Substitutions in a nanobody against a bacterial phosphonate metabolism protein

The surface this nanobody covers on its target, a bacterial phosphonate metabolism protein, is made mostly of helices and loops, with a few strand residues. It mixes arginines and acidic side chains with aromatic and aliphatic patches.

Target sequence: MRLALYAAPPADHPLAEKTALWLSNPPPLAGFSAETLHALTADPRHYGFHATLKAPFALAAGATPDLVIDAARRFALHRAAPPPLTLTVRALGPFLALVPPAPVPAIDALAAGCLRSFEPFRAPSDPADLARRRAAGLTPSQDAHLARWGYPYVLGDYRFHMTLSGPLIDADRREALSRALAEWLAPALAIPVSFRDLCVFGQDDRATPFSLVARLPFGG

Starting nanobody: EVQLVESGGGVVQPGGSLRLSCAASGFTFSEEVMYWYRQAAGIERELIARINPGGITNYVDSVKGRFTISRDNSENTMYLQMNSLRAEDTGLYYCAKLKDPDGTTPGLIWGQGTLVTVSS

Computed backbone of the complex, before any changes:
């Protein structure tokens, strides 16, 4: 069992419906067939459409999902929702994602709060996982974060994003898809997204998708 | 250290079959999504097939129905069965995995590649 703390669009925001369609039954775009795009979206479909606040973690001894949900409810109650975000389609290396056009300090602070407040629920990292993540080539800052928090891309190394695709290596095809996807999403992206809830997602084992366990409204 | 080692490439006639293998070490193979990519001369590597830890598969249109990806988690090995091979299937075939399986940081880890040549 693993849990994660995510942000997700409200069900009534048009982005929720459009991205669900994109991940489950994408139309052909930019010279890609619908079948090829379905293959390219398999990874973000597995996690569900989301932005990570605290990356997936195994539960420490004595921790339970109910205890995490109770803590998440209290955490959210005492915090204001971040301001509505404008999102754009961008490439993050070989991946396409929705990102804000500039850093959003309120979101960075929220992610940092999730990291710190939920550390007691995280099981210690096993040596194989640490070695695997180090093999990816970490900066000194990312290596220190991995040792302290069990995940390297936190705090100053955190980047808010909502993944739209798996890896697409050809830069020209990725650029063409990025433009076509931005156009297709444009009506939904014109409306800023209010991330009104802290979302707890859970996975029974690594073979199963993550699914929503609880939405906990922010107090502001 | 993460290692991905492909094997099974070779020369085959159109309509023929090959089975590729990817031996994996240095990570918990049974917990990760694995990929096959190919690279034809003069173009970039392209995804052809994907398999998740539970054995759920995805294929791009050009190989669907002809190629089968599979995995043996007890042997830390992924396979690609390639049937009805065509000249356009000629290229280097790579196994790959995500650097960050939770998707926060972009990047892939690659094997060395194995060459498949489809010619008469």
């Amino acid at each position: 069992m693993r849990l994660a703390l995510y942000a997700a669009p409200p069900a009534d925001h048009p982005l929720a419906e459009k991205t669900a369609l994109w991940l489950s039954n994408p139309p052909p775009l930019a010279g890609f067939s619908a079948e090829t795009l379905h293959a390219l979206t398999a990874d973000p479909r597995h996690y569900g459409f989301h932005a990570t606040l605290k990356a997936p973690f195994a539960l420490a001894a004595g921790a339970t999902p109910d205890l995490v949900i109770d803590a998440a409810r209290r955490f959210a109650l005492h915090r204001a929702a971040p301001p509505p975000l404008t999102l754009t389609v961008r490439a993050l290396g070989p991946f396409l994602a929705l990102v804000p056009p500039a850093p959003v300090p309120a979101i960075d602070a929220l992610a940092a709060g999730c990291l710190r407040s939920f550390e007691p629920f995280r099981a210690p990292s096993d040596p194989a996982d640490l070695a695997r993540r180090r093999a990816a080539g970490l900066t000194p800052s990312q290596d220190a974060h991995l040792a302290r928090w069990g995940y390297p891309y936190v705090l100053g190394d955190y980047r808010f994003h909502m993944t739209l695709s798996g890896p697409l290596i050809d830069a020209d095809r990725r650029e063409a898809l990025s433009r076509a996807l931005a156009e297709w999403l444009a009506p939904a992206l014109a409306i800023p997204v209010s991330f009104r809830d802290l979302c707890v997602f859970g996975q029974d084992d690594r073979a199963t998708p993550f699914s929503l366990v609880a939405r906990l409204p922010f107090g502001g | 250290e993460v290692q991905l080692v492909e094997s099974g490439g070779g020369v085959v006639q159109p309509g023929g079959s090959l089975r590729l293998s990817c031996a994996a070490s240095g990570f918990t193979f049974s917990e990760e999504v694995m990929y096959w990519y190919r690279q034809a001369a003069g173009i970039e590597r392209e995804l052809i097939a994907r398999i998740n830890p539970g054995g759920i598969t995805n294929y791009v249109d050009s190989v669907k129905g002809r190629f089968t990806i599979s995995r043996d988690n007890s042997e830390n090995t992924m396979y690609l069965q390639m049937n009805s091979l065509r000249a356009e299937d000629t290229g280097l075939y790579y196994c790959a995995k995500l650097k960050d399986p939770d998707g926060t940081t972009p990047g892939l880890i690659w094997g060395q590649g194995t060459l498949v040549t489809v010619s008469s």

All structures and outcomes here are computed predictions, with no experiment behind them. Numbering is sequential along each chain and follows no antibody scheme. Each variant is built on and compared with the reference, the best design so far, which at first is the starting nanobody.

The first variant combines P101Y and T104L in CDR3 and gives a predicted loss. In the reference, the Pro101 backbone hydrogen bonds to target Tyr47, while Thr104 hydrogen bonds to target Tyr151 and rests against His161. The variant has no reliably modelled bound position. Tyrosine's bulk or the missing threonine hydroxyl could be responsible, and neither substitution is kept.

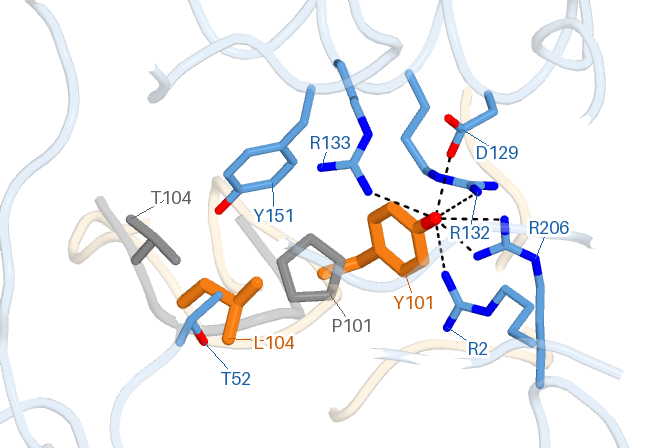
P101Y and T104L near target Arg132, Arg133 and Tyr151, with old side chains gray, new ones orange and target residues blue. These views use one predicted model apiece and draw its polar contacts as dashes; some don't hold up in repeat predictions, and the text doesn't count them.

L98M, also in CDR3, makes no real difference in silico. Leucine lies against target Phe95 and Pro167, whereas methionine keeps only Phe95, suggesting that the second contact is dispensable. Ties leave the reference as it is.

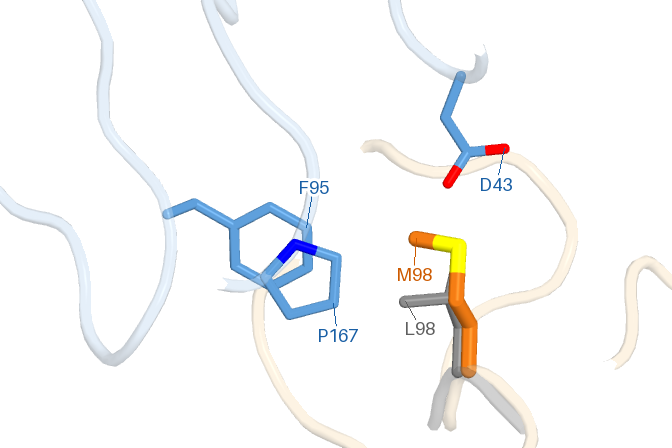
L98M with target Asp43, Phe95 and Pro167.

G107W in CDR3 is predicted to be neutral. Glycine only grazes target Pro94 and Phe95, and tryptophan finds no consistent partner, so its large ring apparently adds nothing to the interface.

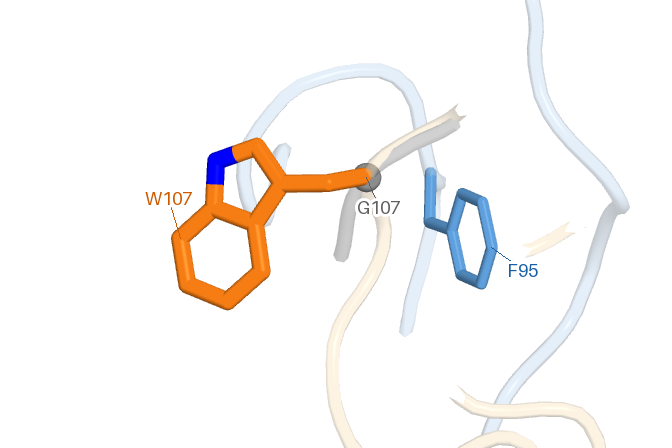
G107W with target Phe95.

Pairing E32D in CDR1 with L98R leaves predicted binding about level. The shorter Asp32 turns a salt bridge with target Arg132 into a marginal contact. Arg98 gives up target Phe95 and Pro167 and only brushes Asp43 and Tyr47. The contacts do not explain why these losses cost so little.

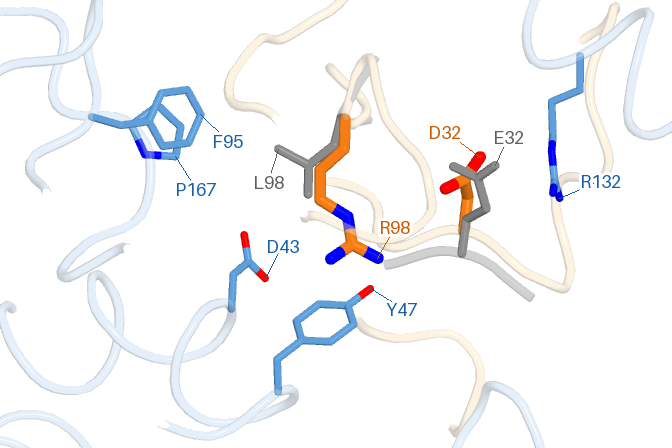
L98R and E32D with target Asp43, Tyr47, Phe95, Arg132 and Pro167.

N58T in CDR2 with K99W in CDR3 produces a large predicted loss. Asn58 originally sits against target Ala39 and Lys99 against target Ala136, but the variant cannot be placed with confidence. A rigid indole may fit poorly where a flexible lysine lies, though the threonine could also be at fault.

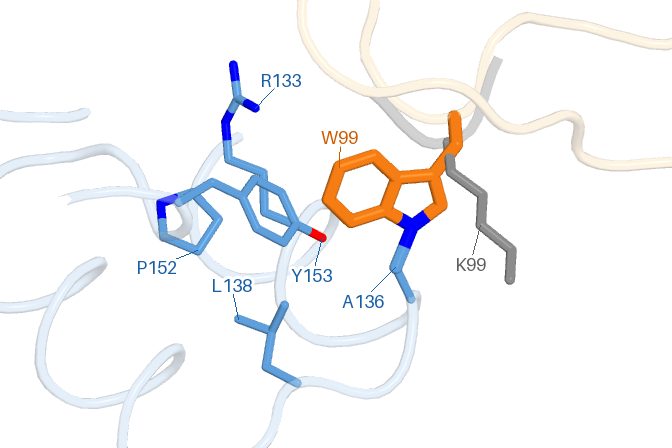
K99W with target Arg133, Ala136, Leu138 and Tyr153.

Y35V in CDR1 is expected to hurt. Tyrosine hydrogen bonds to target Asp43, which the short, nonpolar valine side chain cannot do. No dependable complex emerges, so the missing bond is a plausible explanation only.

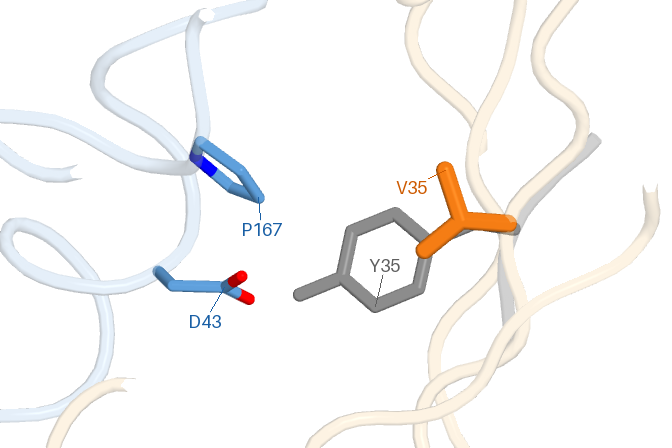
Y35V with target Asp43 and Pro167.

E32D together with T105P in CDR3 gives a large predicted gain and becomes the reference. Oddly, the contacts thin out. Asp32 only skims target Arg132, and where Thr105 packs against target Tyr153, proline lightly touches that ring and Phe95. Binder Asp100 also loses its packing with target Tyr151 and Tyr153. Proline might restrict the loop to a useful shape, but the contacts do not account for the gain, and neither substitution is tested alone.

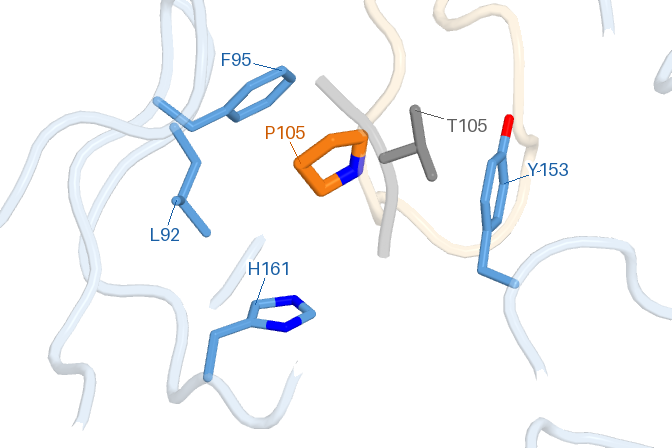
T105P with target Leu92, Phe95, Tyr153 and His161.

On this background, L98K plus P105R performs about the same in silico and is not carried forward. Lys98 lies against target Phe95 as leucine does, presumably through its aliphatic stem. Arg105 trades proline's light contacts for a hydrogen bond to the backbone of target Asp157 and packing against Arg159, whose like charge may offset the benefit. Elsewhere, binder Asp32 gains a salt bridge to target Arg132, while binder Asp102 loses one to target Arg206.

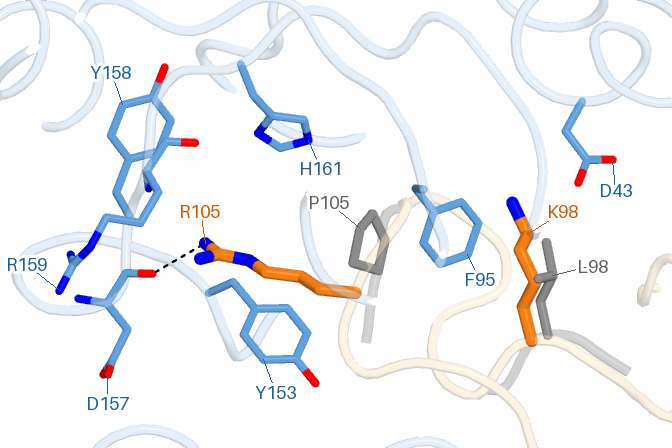
P105R and L98K with target Phe95, Tyr153, Asp157 and Arg159.

With P106E in CDR3, the nanobody is expected to be a much stronger binder, and this becomes the reference. Pro106, which starts out against target Leu92 through Phe95, has no stable contact by this stage. Glutamate packs against target Tyr153. In addition, binder Glu31 and Asp32 gain salt bridges to target Arg132, and binder Val2 meets target Ala136. These distant changes suggest that the substitution lets the whole nanobody seat better.

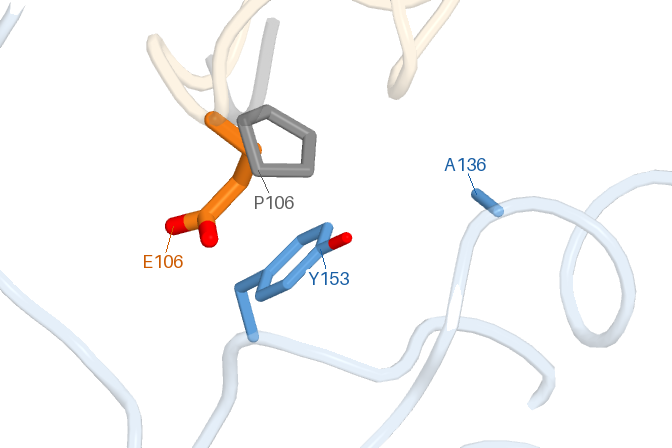
P106E with target Ala136 and Tyr153.

The variant carrying N58Y and E106G underperforms badly in silico. It replaces the side chains that touch target Ala39 and Tyr153, respectively, and its binding geometry is uncertain. Glycine removes the helpful glutamate and may loosen the loop, while tyrosine may crowd the target helix. Their effects cannot be separated.

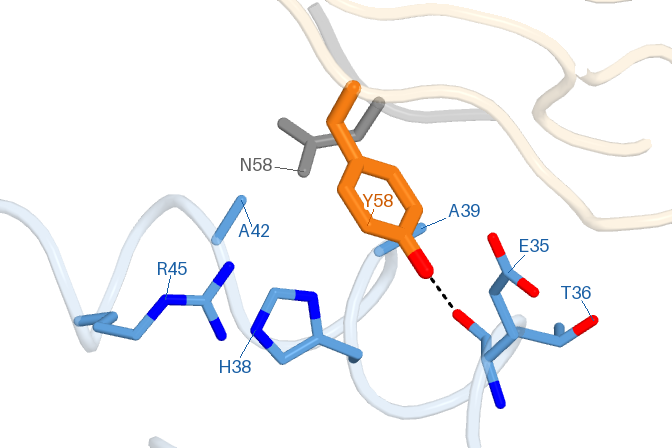
N58Y with target Glu35, His38, Ala39 and Ala42.

E31D in CDR1 with T104N is expected to help, and both join the reference. Asp31 keeps the salt bridges to target Arg132 and Arg206 without glutamate's close approach to target Asp129. Asn104 stays against target Tyr153 but lacks threonine's hydrogen bond to Tyr151. Reduced charge repulsion is a reasonable guess, although the gain belongs to the pair.

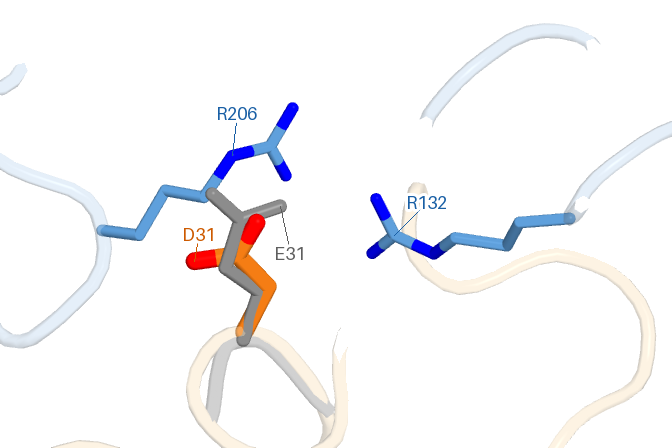
E31D with target Arg132 and Arg206.

K99L with N104F yields a predicted loss. Leu99 keeps lysine's contact with target Ala136, Phe104 extends from target Tyr153 to Arg159 and His161, and binder Glu106 gains a salt bridge to target Arg159. The added contacts do not explain the result, a reminder that touching more of the target need not help.

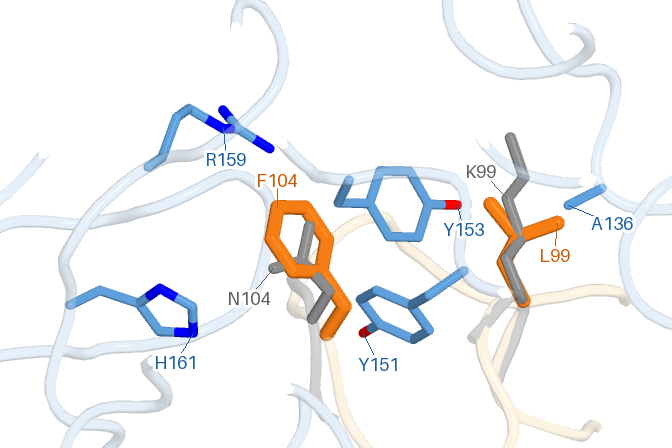
N104F and K99L with target Ala136, Tyr153, Arg159 and His161.

L108R in CDR3 is expected to make a much weaker binder. Arginine still touches target Pro167, as leucine does, but two framework contacts disappear: the hydrogen bond from binder Tyr37 to the Pro167 backbone, and the packing of binder Leu47 against target Leu40. A long, charged side chain in this nonpolar patch probably disturbs how the framework sits.

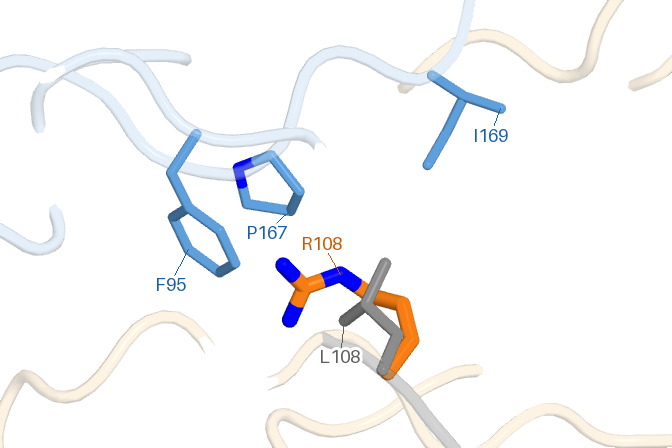
L108R with target Phe95, Pro167 and Ile169.

Y59A in CDR2 combined with P105F underperforms in silico. Binder position 59 has only glancing contact with target Glu35 and Ala39 either way. Pro105 by now nestles against target Leu92, Phe95 and His161, and phenylalanine retains only Phe95, although binder Asn104 gains a hydrogen bond to target Tyr151. A poorer fit at 105 is plausible, but Tyr59 may also support the nanobody's own structure.

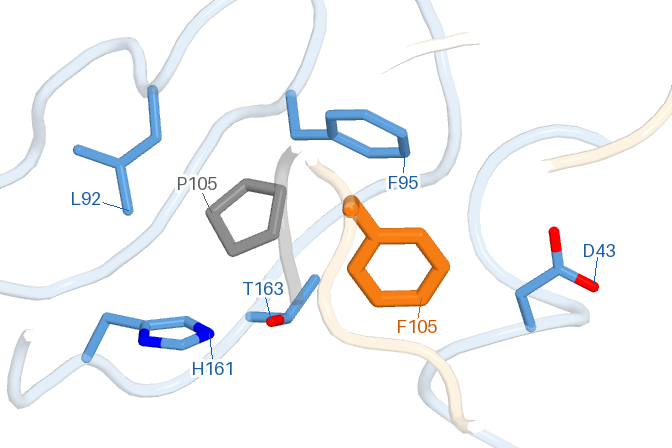
P105F with target Leu92, Phe95, His161 and Thr163.

D102I in CDR3 brings a large predicted loss. Aspartate forms salt bridges with target Arg2 and Arg133 and lies against Pro56. With isoleucine there is no convincing bound model, most likely because a hydrocarbon cannot pair with those arginines.

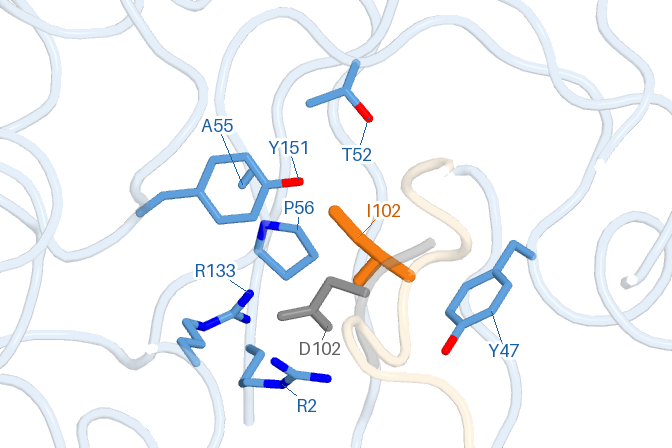
D102I with target Arg2, Pro56 and Arg133.

V33K in CDR1 leaves the prediction essentially unchanged and is not adopted. Valine hardly reaches target Asp43. Lysine packs against it but forms no salt bridge, which may be why the opposite charge brings no benefit.

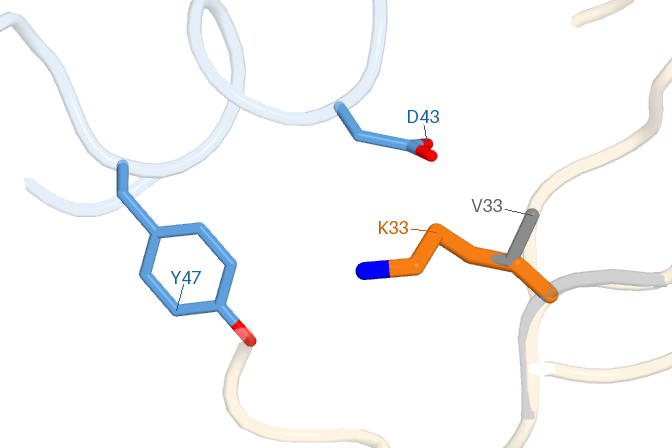
V33K with target Asp43 and Tyr47.

The best design overall carries E31D, E32D, T104N, T105P and P106E. It is expected to be a much stronger binder than the starting nanobody, and its interface is modelled with confidence.

Final sequence: EVQLVESGGGVVQPGGSLRLSCAASGFTFSDDVMYWYRQAAGIERELIARINPGGITNYVDSVKGRFTISRDNSENTMYLQMNSLRAEDTGLYYCAKLKDPDGNPEGLIWGQGTLVTVSS

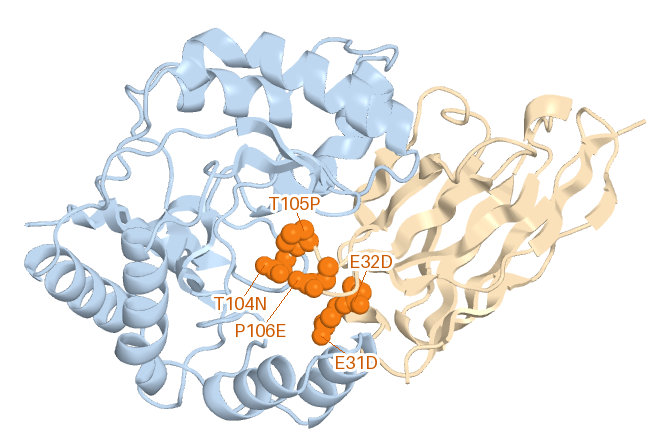
The final complex, with the target pale blue, the nanobody pale orange and the substituted side chains as orange spheres.

For this target, the predictions favor acidic side chains facing its arginines. Binder Asp102 pairs with target Arg2 and Arg133, binder Asp100 with Arg133, and binder Asp31 and Asp32 with Arg132, with Asp31 also reaching target Arg206. In CDR3 they favor Glu106 against target Tyr153. Binder Asn104 beside that ring and Pro105 against target Leu92, Phe95 and His161 also fit well, though both are supported only by paired substitutions, and arginine at 105 is tolerated alongside L98K.

They also favor keeping binder Tyr35 bonded to target Asp43 and a nonpolar Leu108 on target Pro167, with framework Tyr37, Leu47 and Trp110 covering target Pro167, Leu40 and Ile169. Binder position 98 is fairly permissive, and the larger residues tried at 33 and 107 add nothing. The clearest things to avoid are a hydrophobic replacement for Asp102, arginine at 108 and valine at 35. Aromatic residues at 58, 99, 101, 104 and 105 deserve caution too, since each appears only in a double substitution with a predicted loss.